The target is a translational machinery protein. The site is a mostly helical surface with a strand and loop alongside, where aromatic side chains sit next to several glutamates.

Target sequence: MSFFHAVLLIDHHTAKILQFDAKQVEIETVFEKTLHTRQHNSEVRTEHEFFTEVCNALDGITEILVVGSHMAQADFRRNIEKHHAAVAKRVVGWETVDHPTDAQLVAFARHYFAEHEREAQSPPAE

The starting binder is an antibody Fv: VH: EVQLVQSGAEVKKPGESLKISCKGSGYTFSEYSVGWVRQMPGKGLEWMGMILLPFGFLYYSEKFKVQVTISADKSISTAYLQWSSLKASDTAMYYCARGGVFRFSPLDYWGQGTLVTVSS VL: DIVMTQTPLSLSVTPGQPASISCRSSQSLLNGNENRRLHWYLQKPGQSPQLLIYEASKRFSGVPDRFSGSGSGTDFTLKISRVEAEDVGVYYCMQAAEIPSTFGQGTKVEIK

Computed backbone of the complex, before any changes:
């Protein structure tokens, strides 16, 4: 069974998925397989396979925060909006951070989800 | 009372270095962010970058990334904006401002500004 | 970079009359379903900017209720129900959806 929350750190060749609750963190890394080394005409198909594996690893997660470089996020967002609508609907935010540690990333994500939950539960104050 | 007090006005020549400061008081400095905003004479506001102190994350506008360094010293509740080599085009008012724990947080309290004049 | 376009660039308003300032972004500012990445600031003559409205529609502490913000996605509006002499200055919208954050050009509000 997957946790309720996950943060996905995505770049061009790896995706790190940190699933957590109040007490525990589990980490999974998805690697892009290099079928054709270096620059290749088939990289779009390889990229799609990579993103599909990332989405499979996110199965069962209810709320997802996506973190990574601007370009990696844009590519991932484009793919999941076309091909993985269920995952796209579970993404609650897209953020850029530079080279976080796992601990920094989990701490950031915990604050992010806490603020997201507060906003969803609290009607605007007058 | 939340306050951000910036270092005083600077008159510099091209090629000189400069480090200006922004001291926060009236709140727990390390729990917030500090952003930097430039205003050229007679012009609008430009976001330069920010530091998210709880996590140590730095964000730069690409326009400024190689020109300035943003840093902070939590022990004295002070953020810094630093140039290694000033240009005449750096003549502007520079504001620091406090934000929340996230990059998208509003800049809620602002310093008084530091006027930097760079001329031969 | 996301371009923020304010209209009008200048307003001359009779005291007590309403004012409305439009801010349009070159792309959606939604992050997921959240509409939290648009803020409004006022810079009075000779002063630092000050926060007025955050997250499109929330008034900052101490801001009079004659100020209101609305809009979502790409189109945002700041309204002043009754302009007072103390409201003179330059109004800026700012997006915080992408790096770099960007401001609109500013709308100068004057009393006529």
């Amino acid at each position: 069974m997957s946790f309720f929350h996950a943060v996905l750190l995505i770049d061009h060749h790896t995706a790190k998925i940190l699933q957590f609750d109040a007490k525990q963190v589990e980490i999974e890394t998805v690697f892009e397989k290099t079928l054709h080394t270096r620059q290749h005409n088939s990289e779009v198909r390889t990229e799609h396979e990579f993103f599909t594996e990332v989405c499979n690893a996110l199965d069962g997660i209810t709320e997802i925060l996506v973190v990574g470089s601007h370009m990696a996020q844009a590519d991932f967002r484009r793919n999941i909006e076309k091909h993985h609508a269920a995952v796209a609907k579970r993404v609650v935010g897209w953020e850029t951070v530079d080279h976080p540690t796992d601990a920094q990333l989990v701490a950031f994500a915990r604050h992010y989800f806490a603020e997201h939950e507060r906003e969803a539960q609290s009607p605007p104050a007058e | 009372e939340v306050q951000l007090v910036q270092s005083g006005a600077e008159v510099k020549k091209p090629g000189e270095s400069l480090k200006i400061s922004c001291k926060g008081s009236g709140y727990t400095f390390s729990e917030y962010s500090v952003g930097w905003v430039r205003q050229m004479p007679g012009k609008g506001l430009e976001w330069m970058g920010m530091i998210l102190l709880p996590f140590g994350f730095l964000y730069y506008s690409e326009k400024f990334k190689v020109q300035v360094t943003i840093s902070a010293d939590k022990s004295i509740s002070t953020a810094y904006l630093q140039w290694s080599s000033l240009k005449a085009s750096d003549t502007a008012m520079y504001y620091c401002a406090r934000g929340g724990v996230f990059r998208f947080s509003p800049l809620d309290y602002w310093g008084q500004g530091t006027l930097v004049t760079v001329s031969s | 970079d996301i371009v923020m376009t304010q209209t009008p660039l200048s307003l001359s308003v009779t005291p007590g009359q309403p004012a409305s300032i439009s801010c349009r972004s070159s792309q959606s500012l939604l992050n997921g379903n959240e509409n939290r990445r648009l803020h409004w600031y006022l810079q009075k003559p000779g002063q630092s900017p000050q926060l007025l409205i955050y997250e499109a529609s929330k008034r900052f502490s101490g801001v009079p209720d004659r100020f209101s913000g609305s809009g979502s996605g790409t189109d945002f509006t700041l309204k002043i129900s009754r302009v007072e002499a103390e409201d003179v200055g330059v109004y800026y919208c700012m997006q915080a959806a992408e790096i770099p954050s960007t401001f609109g050009q500013g709308t100068k509000v004057e009393i006529k």

Nothing here comes from an assay: structures and binding outcomes are all computed predictions. Numbering is sequential along each chain, and binder residues are marked heavy or light. Each mutant is made from, and compared with, the best design so far, the parent sequence.

The first mutant is heavy F104W + light R36F. Heavy F104, in CDR-H3, rests against target E95 and Y112, while light R36, in CDR-L1, only grazes target E115. The pair is predicted to be helpful, and both substitutions enter the parent sequence. The tryptophan keeps the target Y112 contact, light F36 finds no lasting partner, and the pose shifts, with light N31 leaving target G93 and W94. These contacts don't explain the gain, and neither substitution can be credited alone.

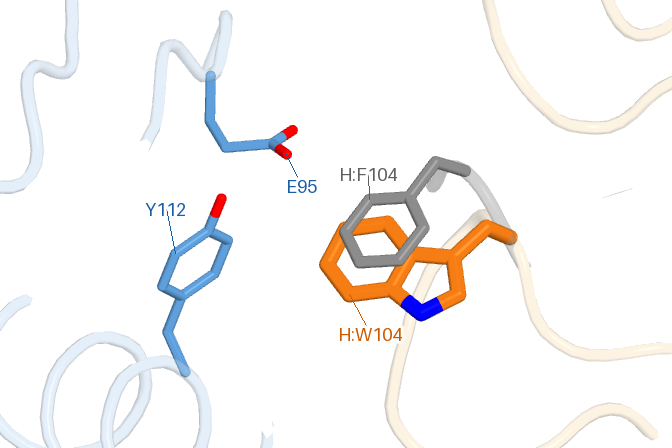
Heavy F104W with target E95 and Y112, showing the old side chain in gray, the new one in orange and target residues in blue. Throughout, dashed lines are the polar contacts of just the one model drawn; the text goes by what most predictions agree on, which may be fewer bonds.

Heavy V101P replaces a CDR-H3 valine that leans on target H111. Predicted binding is reduced, so valine stays. Proline hardly reaches the histidine, and the Fv shifts, bringing heavy W104 onto target F108 and light R37 into a salt bridge with target E95. Proline's restricted backbone may bend the loop at a cost these contacts don't repay.

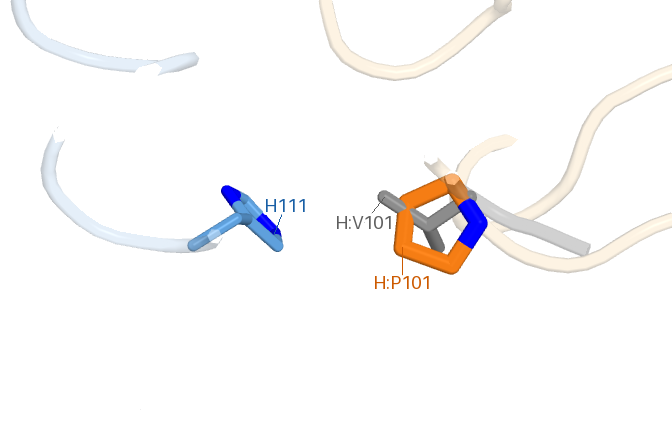
Heavy V101P beside target H111.

In CDR-H2, heavy F55R changes a residue that lies against target A107, F108 and H111 and hydrogen-bonds through its backbone to target Q104. The substitution is predicted to be very harmful and is dropped. The mutant cannot be placed reliably on the target, so its contacts are unknown. A charged side chain probably suits this largely nonpolar patch poorly.

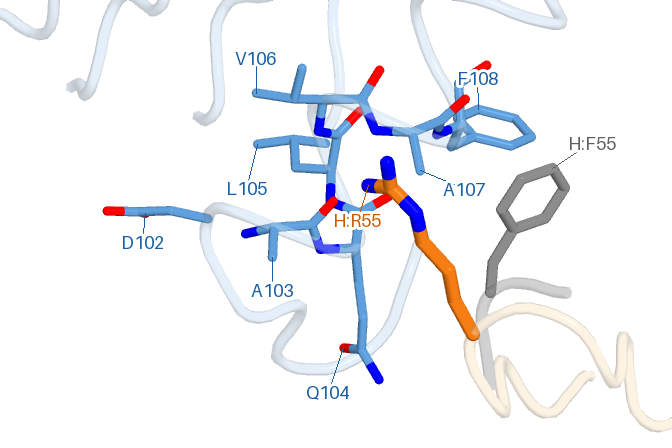
Heavy F55R laid onto the parent's pose, with target residues D102 through F108.

Light E34F alters a CDR-L1 glutamate that currently touches target P124. Predicted binding is essentially unchanged, and the parent sequence stands. The ring settles against target E119 and A120, but those contacts seem worth no more than what they replace.

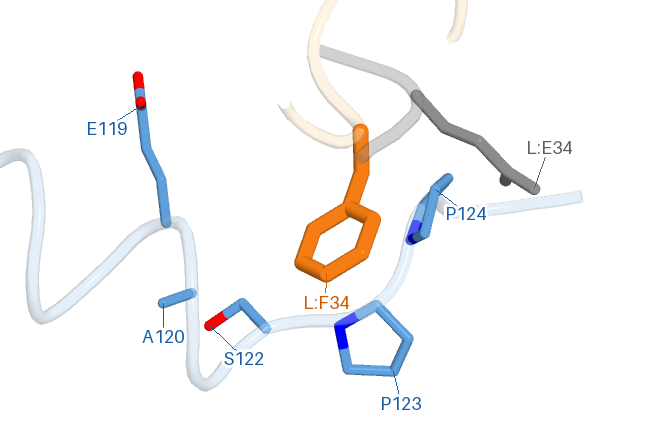
Light E34F with target E119, A120 and S122 through P124.

Heavy F57L concerns a CDR-H2 ring that spans target V97, P100, Q104 and F108. This is predicted to be harmful, and phenylalanine is retained. Leucine holds on to target V97 and Q104 but loses P100 and F108. As the pose shifts, target E95 trades its salt bridge with heavy R103 for bonds to light N33 and light R37, and heavy W104 meets target F108. Leucine is likely too small to cover the surface that the flat ring does.

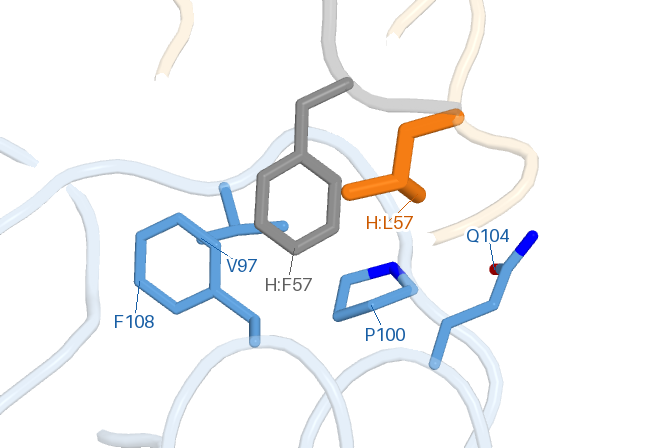
Heavy F57L among target V97, P100, Q104 and F108.

Back in CDR-H3, heavy F102M replaces a ring nestled among target F108, H111, Y112 and E115. Predicted binding is improved, and methionine is carried forward. It touches the same residues, while light R37 gains a salt bridge to target E119. A flexible nonpolar chain may fit this stretch of helix more comfortably than a rigid ring, letting the light chain settle too.

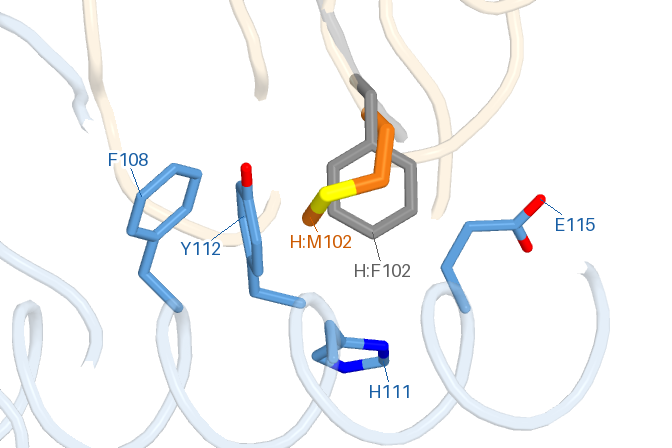
Heavy F102M with target F108, H111, Y112 and E115.

Heavy W104P exchanges the CDR-H3 tryptophan resting on target Y112 for proline. Predicted binding is sharply reduced, so tryptophan remains. No trustworthy pose emerges to read contacts from. Losing the aromatic surface, constraining the loop backbone, or both could be responsible.

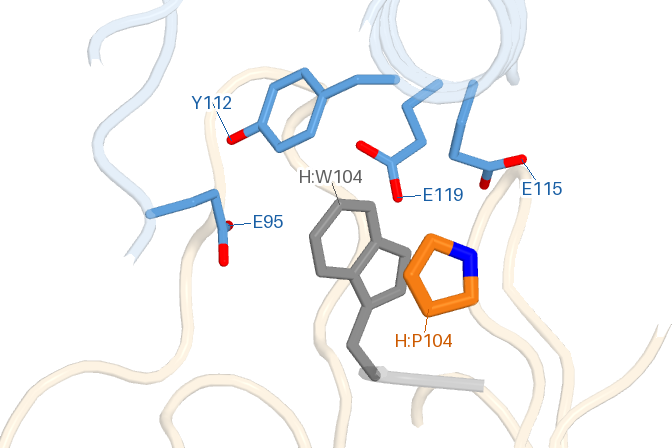
Heavy W104P laid onto the parent's pose, with target E95, Y112, E115 and E119.

Light E55W changes a CDR-L2 glutamate that sits near another negative charge, target E119. It is predicted to be harmful and is not kept. The new tryptophan only brushes target E119, which gains a hydrogen bond from heavy W104. Removing a repulsion and adding a bond would ordinarily help, so the contacts leave this result unexplained.

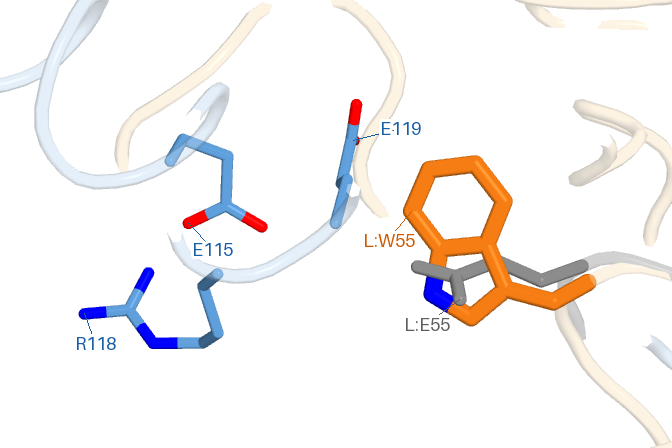
Light E55W near target E115, R118 and E119.

Light N35D + light R37I alters two CDR-L1 residues that engage target E119, the asparagine by a hydrogen bond to its backbone and the arginine by a salt bridge. Together they are predicted to be very harmful, and both are discarded. The aspartate puts negative charge beside target E119, and the isoleucine has no stable contact. Heavy M102 also loses target E115, although light N33 gains a hydrogen bond to target E119. Swapping attraction for repulsion is a plausible cause, but the blame cannot be divided between the substitutions.

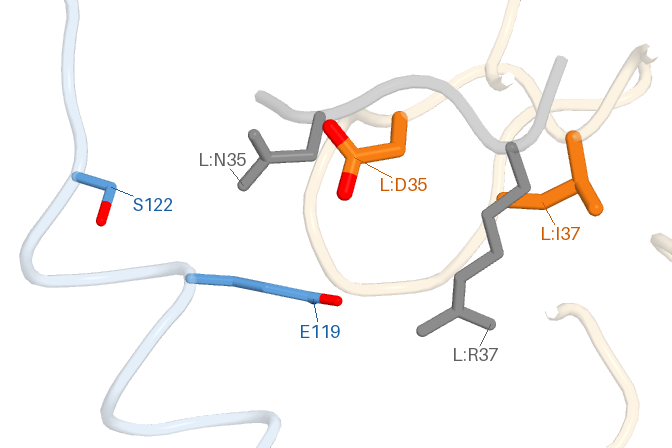
Light N35D + light R37I with target E119 and S122.

Heavy R103E reverses the charge of the CDR-H3 arginine that forms a salt bridge with target E95. The mutant has reduced predicted binding, and arginine stays. Two carboxylates now sit close together where there was an ion pair, which probably accounts for the loss.

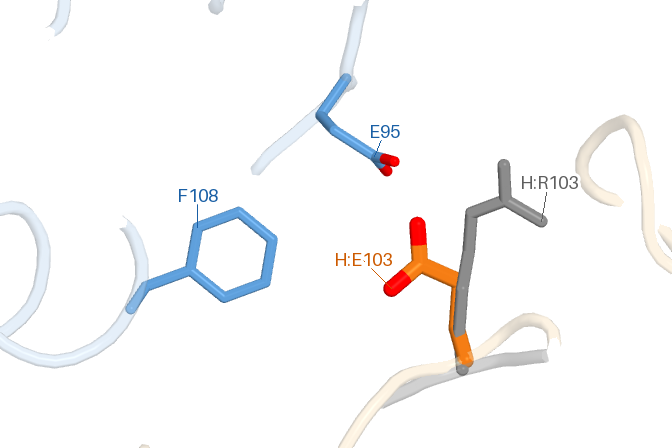
Heavy R103E with target E95 and F108.

Light N35L returns to the asparagine that hydrogen-bonds to the backbone of target E119. Leucine is predicted to be helpful and joins the parent sequence. It gives up the hydrogen bond and lies against that glutamate instead. Even a charged residue offers nonpolar carbons, and covering them may be worth more than a hydrogen bond that competes with water.

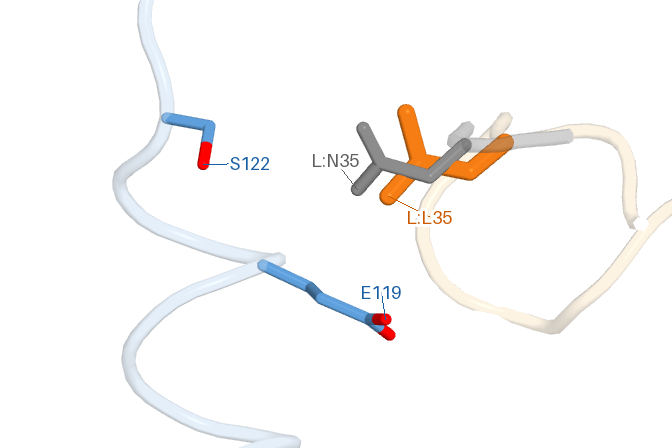
Light N35L beside target E119 and S122.

Light E34A trims the CDR-L1 glutamate, which by now has no consistent target contact. The substitution is predicted to be harmless but brings no clear gain, so it is left out. Alanine touches target P124. With glutamate, phenylalanine and alanine faring alike, this position appears to contribute little.

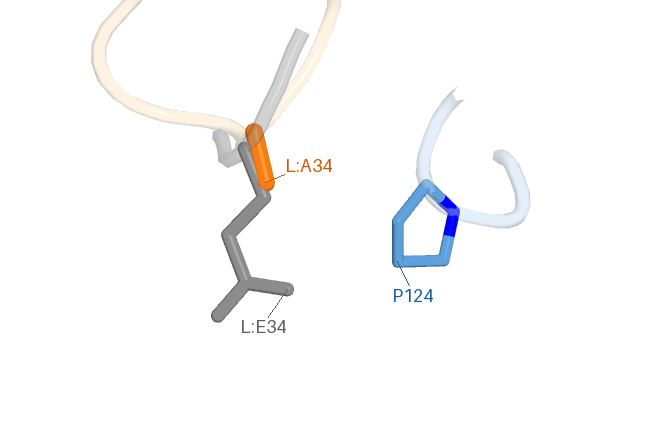
Light E34A with target P124.

Next door, light N33D replaces an asparagine that hydrogen-bonds to both the backbone and side chain of target H116 and contacts target E119 and A120. Predicted binding is reduced, and asparagine is kept. Aspartate loses those bonds and only skims target E119. The likely reason is that, despite its similar shape, it lacks the amide's hydrogen-bond donor and brings negative charge to an acidic surface.

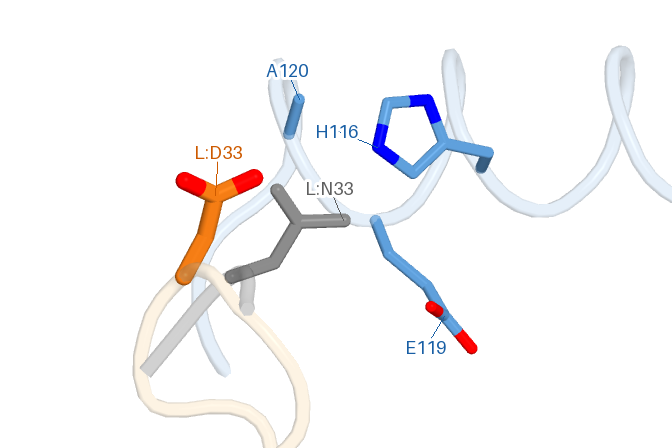
Light N33D with target H116, E119 and A120.

Light S57D changes a CDR-L2 serine in glancing contact with target A125. Predicted binding is about the same, and the parent sequence keeps its serine. The aspartate makes no persistent contact, so it is probably too peripheral for its charge to matter.

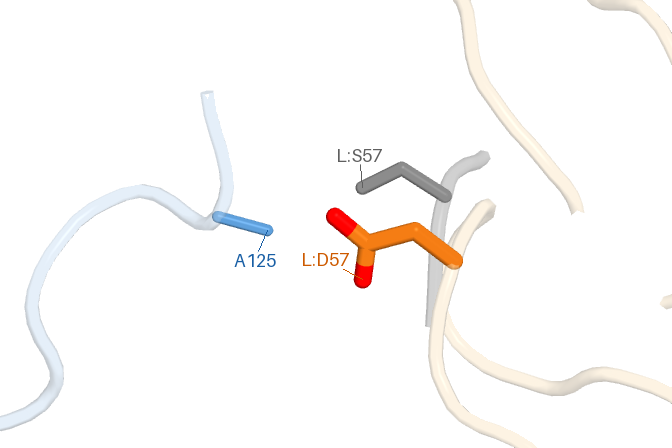
Light S57D near target A125.

Heavy F55I revisits the CDR-H2 phenylalanine that covers target A107, F108 and H111 and makes a backbone hydrogen bond to target Q104. Isoleucine is predicted to be harmless, though no clear improvement, and is not adopted. It preserves the hydrogen bond and the contacts with target F108 and H111, and leans on target Q104 in place of A107. Set beside the arginine mutant, this suggests that the position needs nonpolar bulk but not necessarily a ring.

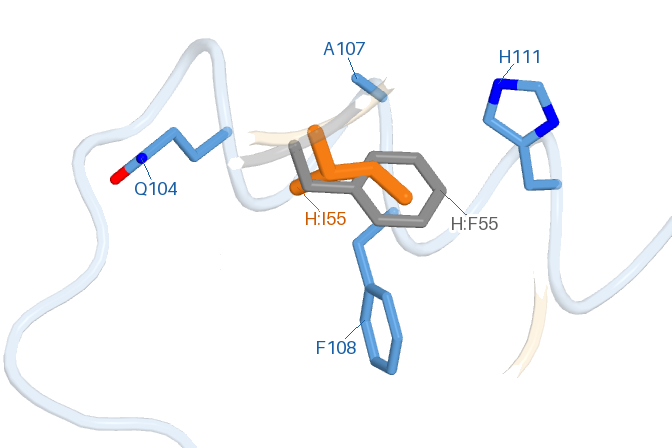
Heavy F55I with target Q104, A107, F108 and H111.

The best design overall carries heavy F102M + heavy F104W + light N35L + light R36F. Its predicted binding is greatly improved over the start, with moderate confidence in the modelled interface.

Final sequence: VH: EVQLVQSGAEVKKPGESLKISCKGSGYTFSEYSVGWVRQMPGKGLEWMGMILLPFGFLYYSEKFKVQVTISADKSISTAYLQWSSLKASDTAMYYCARGGVMRWSPLDYWGQGTLVTVSS VL: DIVMTQTPLSLSVTPGQPASISCRSSQSLLNGNELFRLHWYLQKPGQSPQLLIYEASKRFSGVPDRFSGSGSGTDFTLKISRVEAEDVGVYYCMQAAEIPSTFGQGTKVEIK

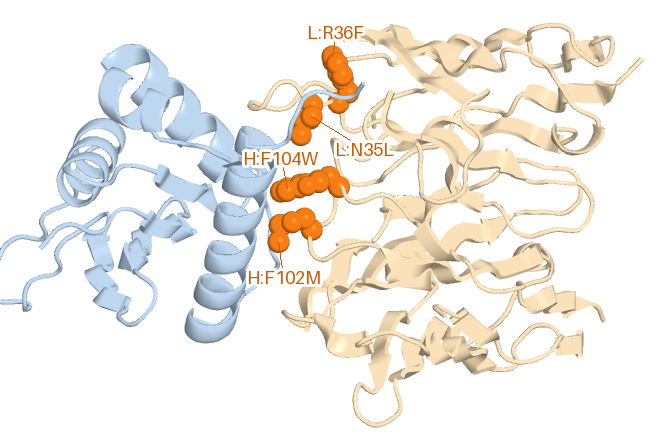
The whole final complex, with the target in pale blue, the binder in pale orange and side chains that differ from the start as orange spheres.

Against this target, the predictions favor a nonpolar heavy-chain surface over target F108, H111 and Y112. That means phenylalanine or isoleucine at heavy 55, phenylalanine over leucine at heavy 57, valine at heavy 101 and methionine over phenylalanine at heavy 102. An aromatic suits heavy 104, although tryptophan's advantage appears only in combination with light R36F.

Around that core, they favor arginines facing the glutamates: heavy R103 at target E95 and, on the less direct evidence of a double mutant, light R37 at target E119. Light 33 does better with a neutral amide that can bond to target H116, and light 35 with a leucine against target E119. Light 34 and light 57 tolerate the substitutions tried.

The predictions argue against proline at heavy 101 or 104, arginine at heavy 55, tryptophan at light 55, and new negative charges close to target E95 or E119.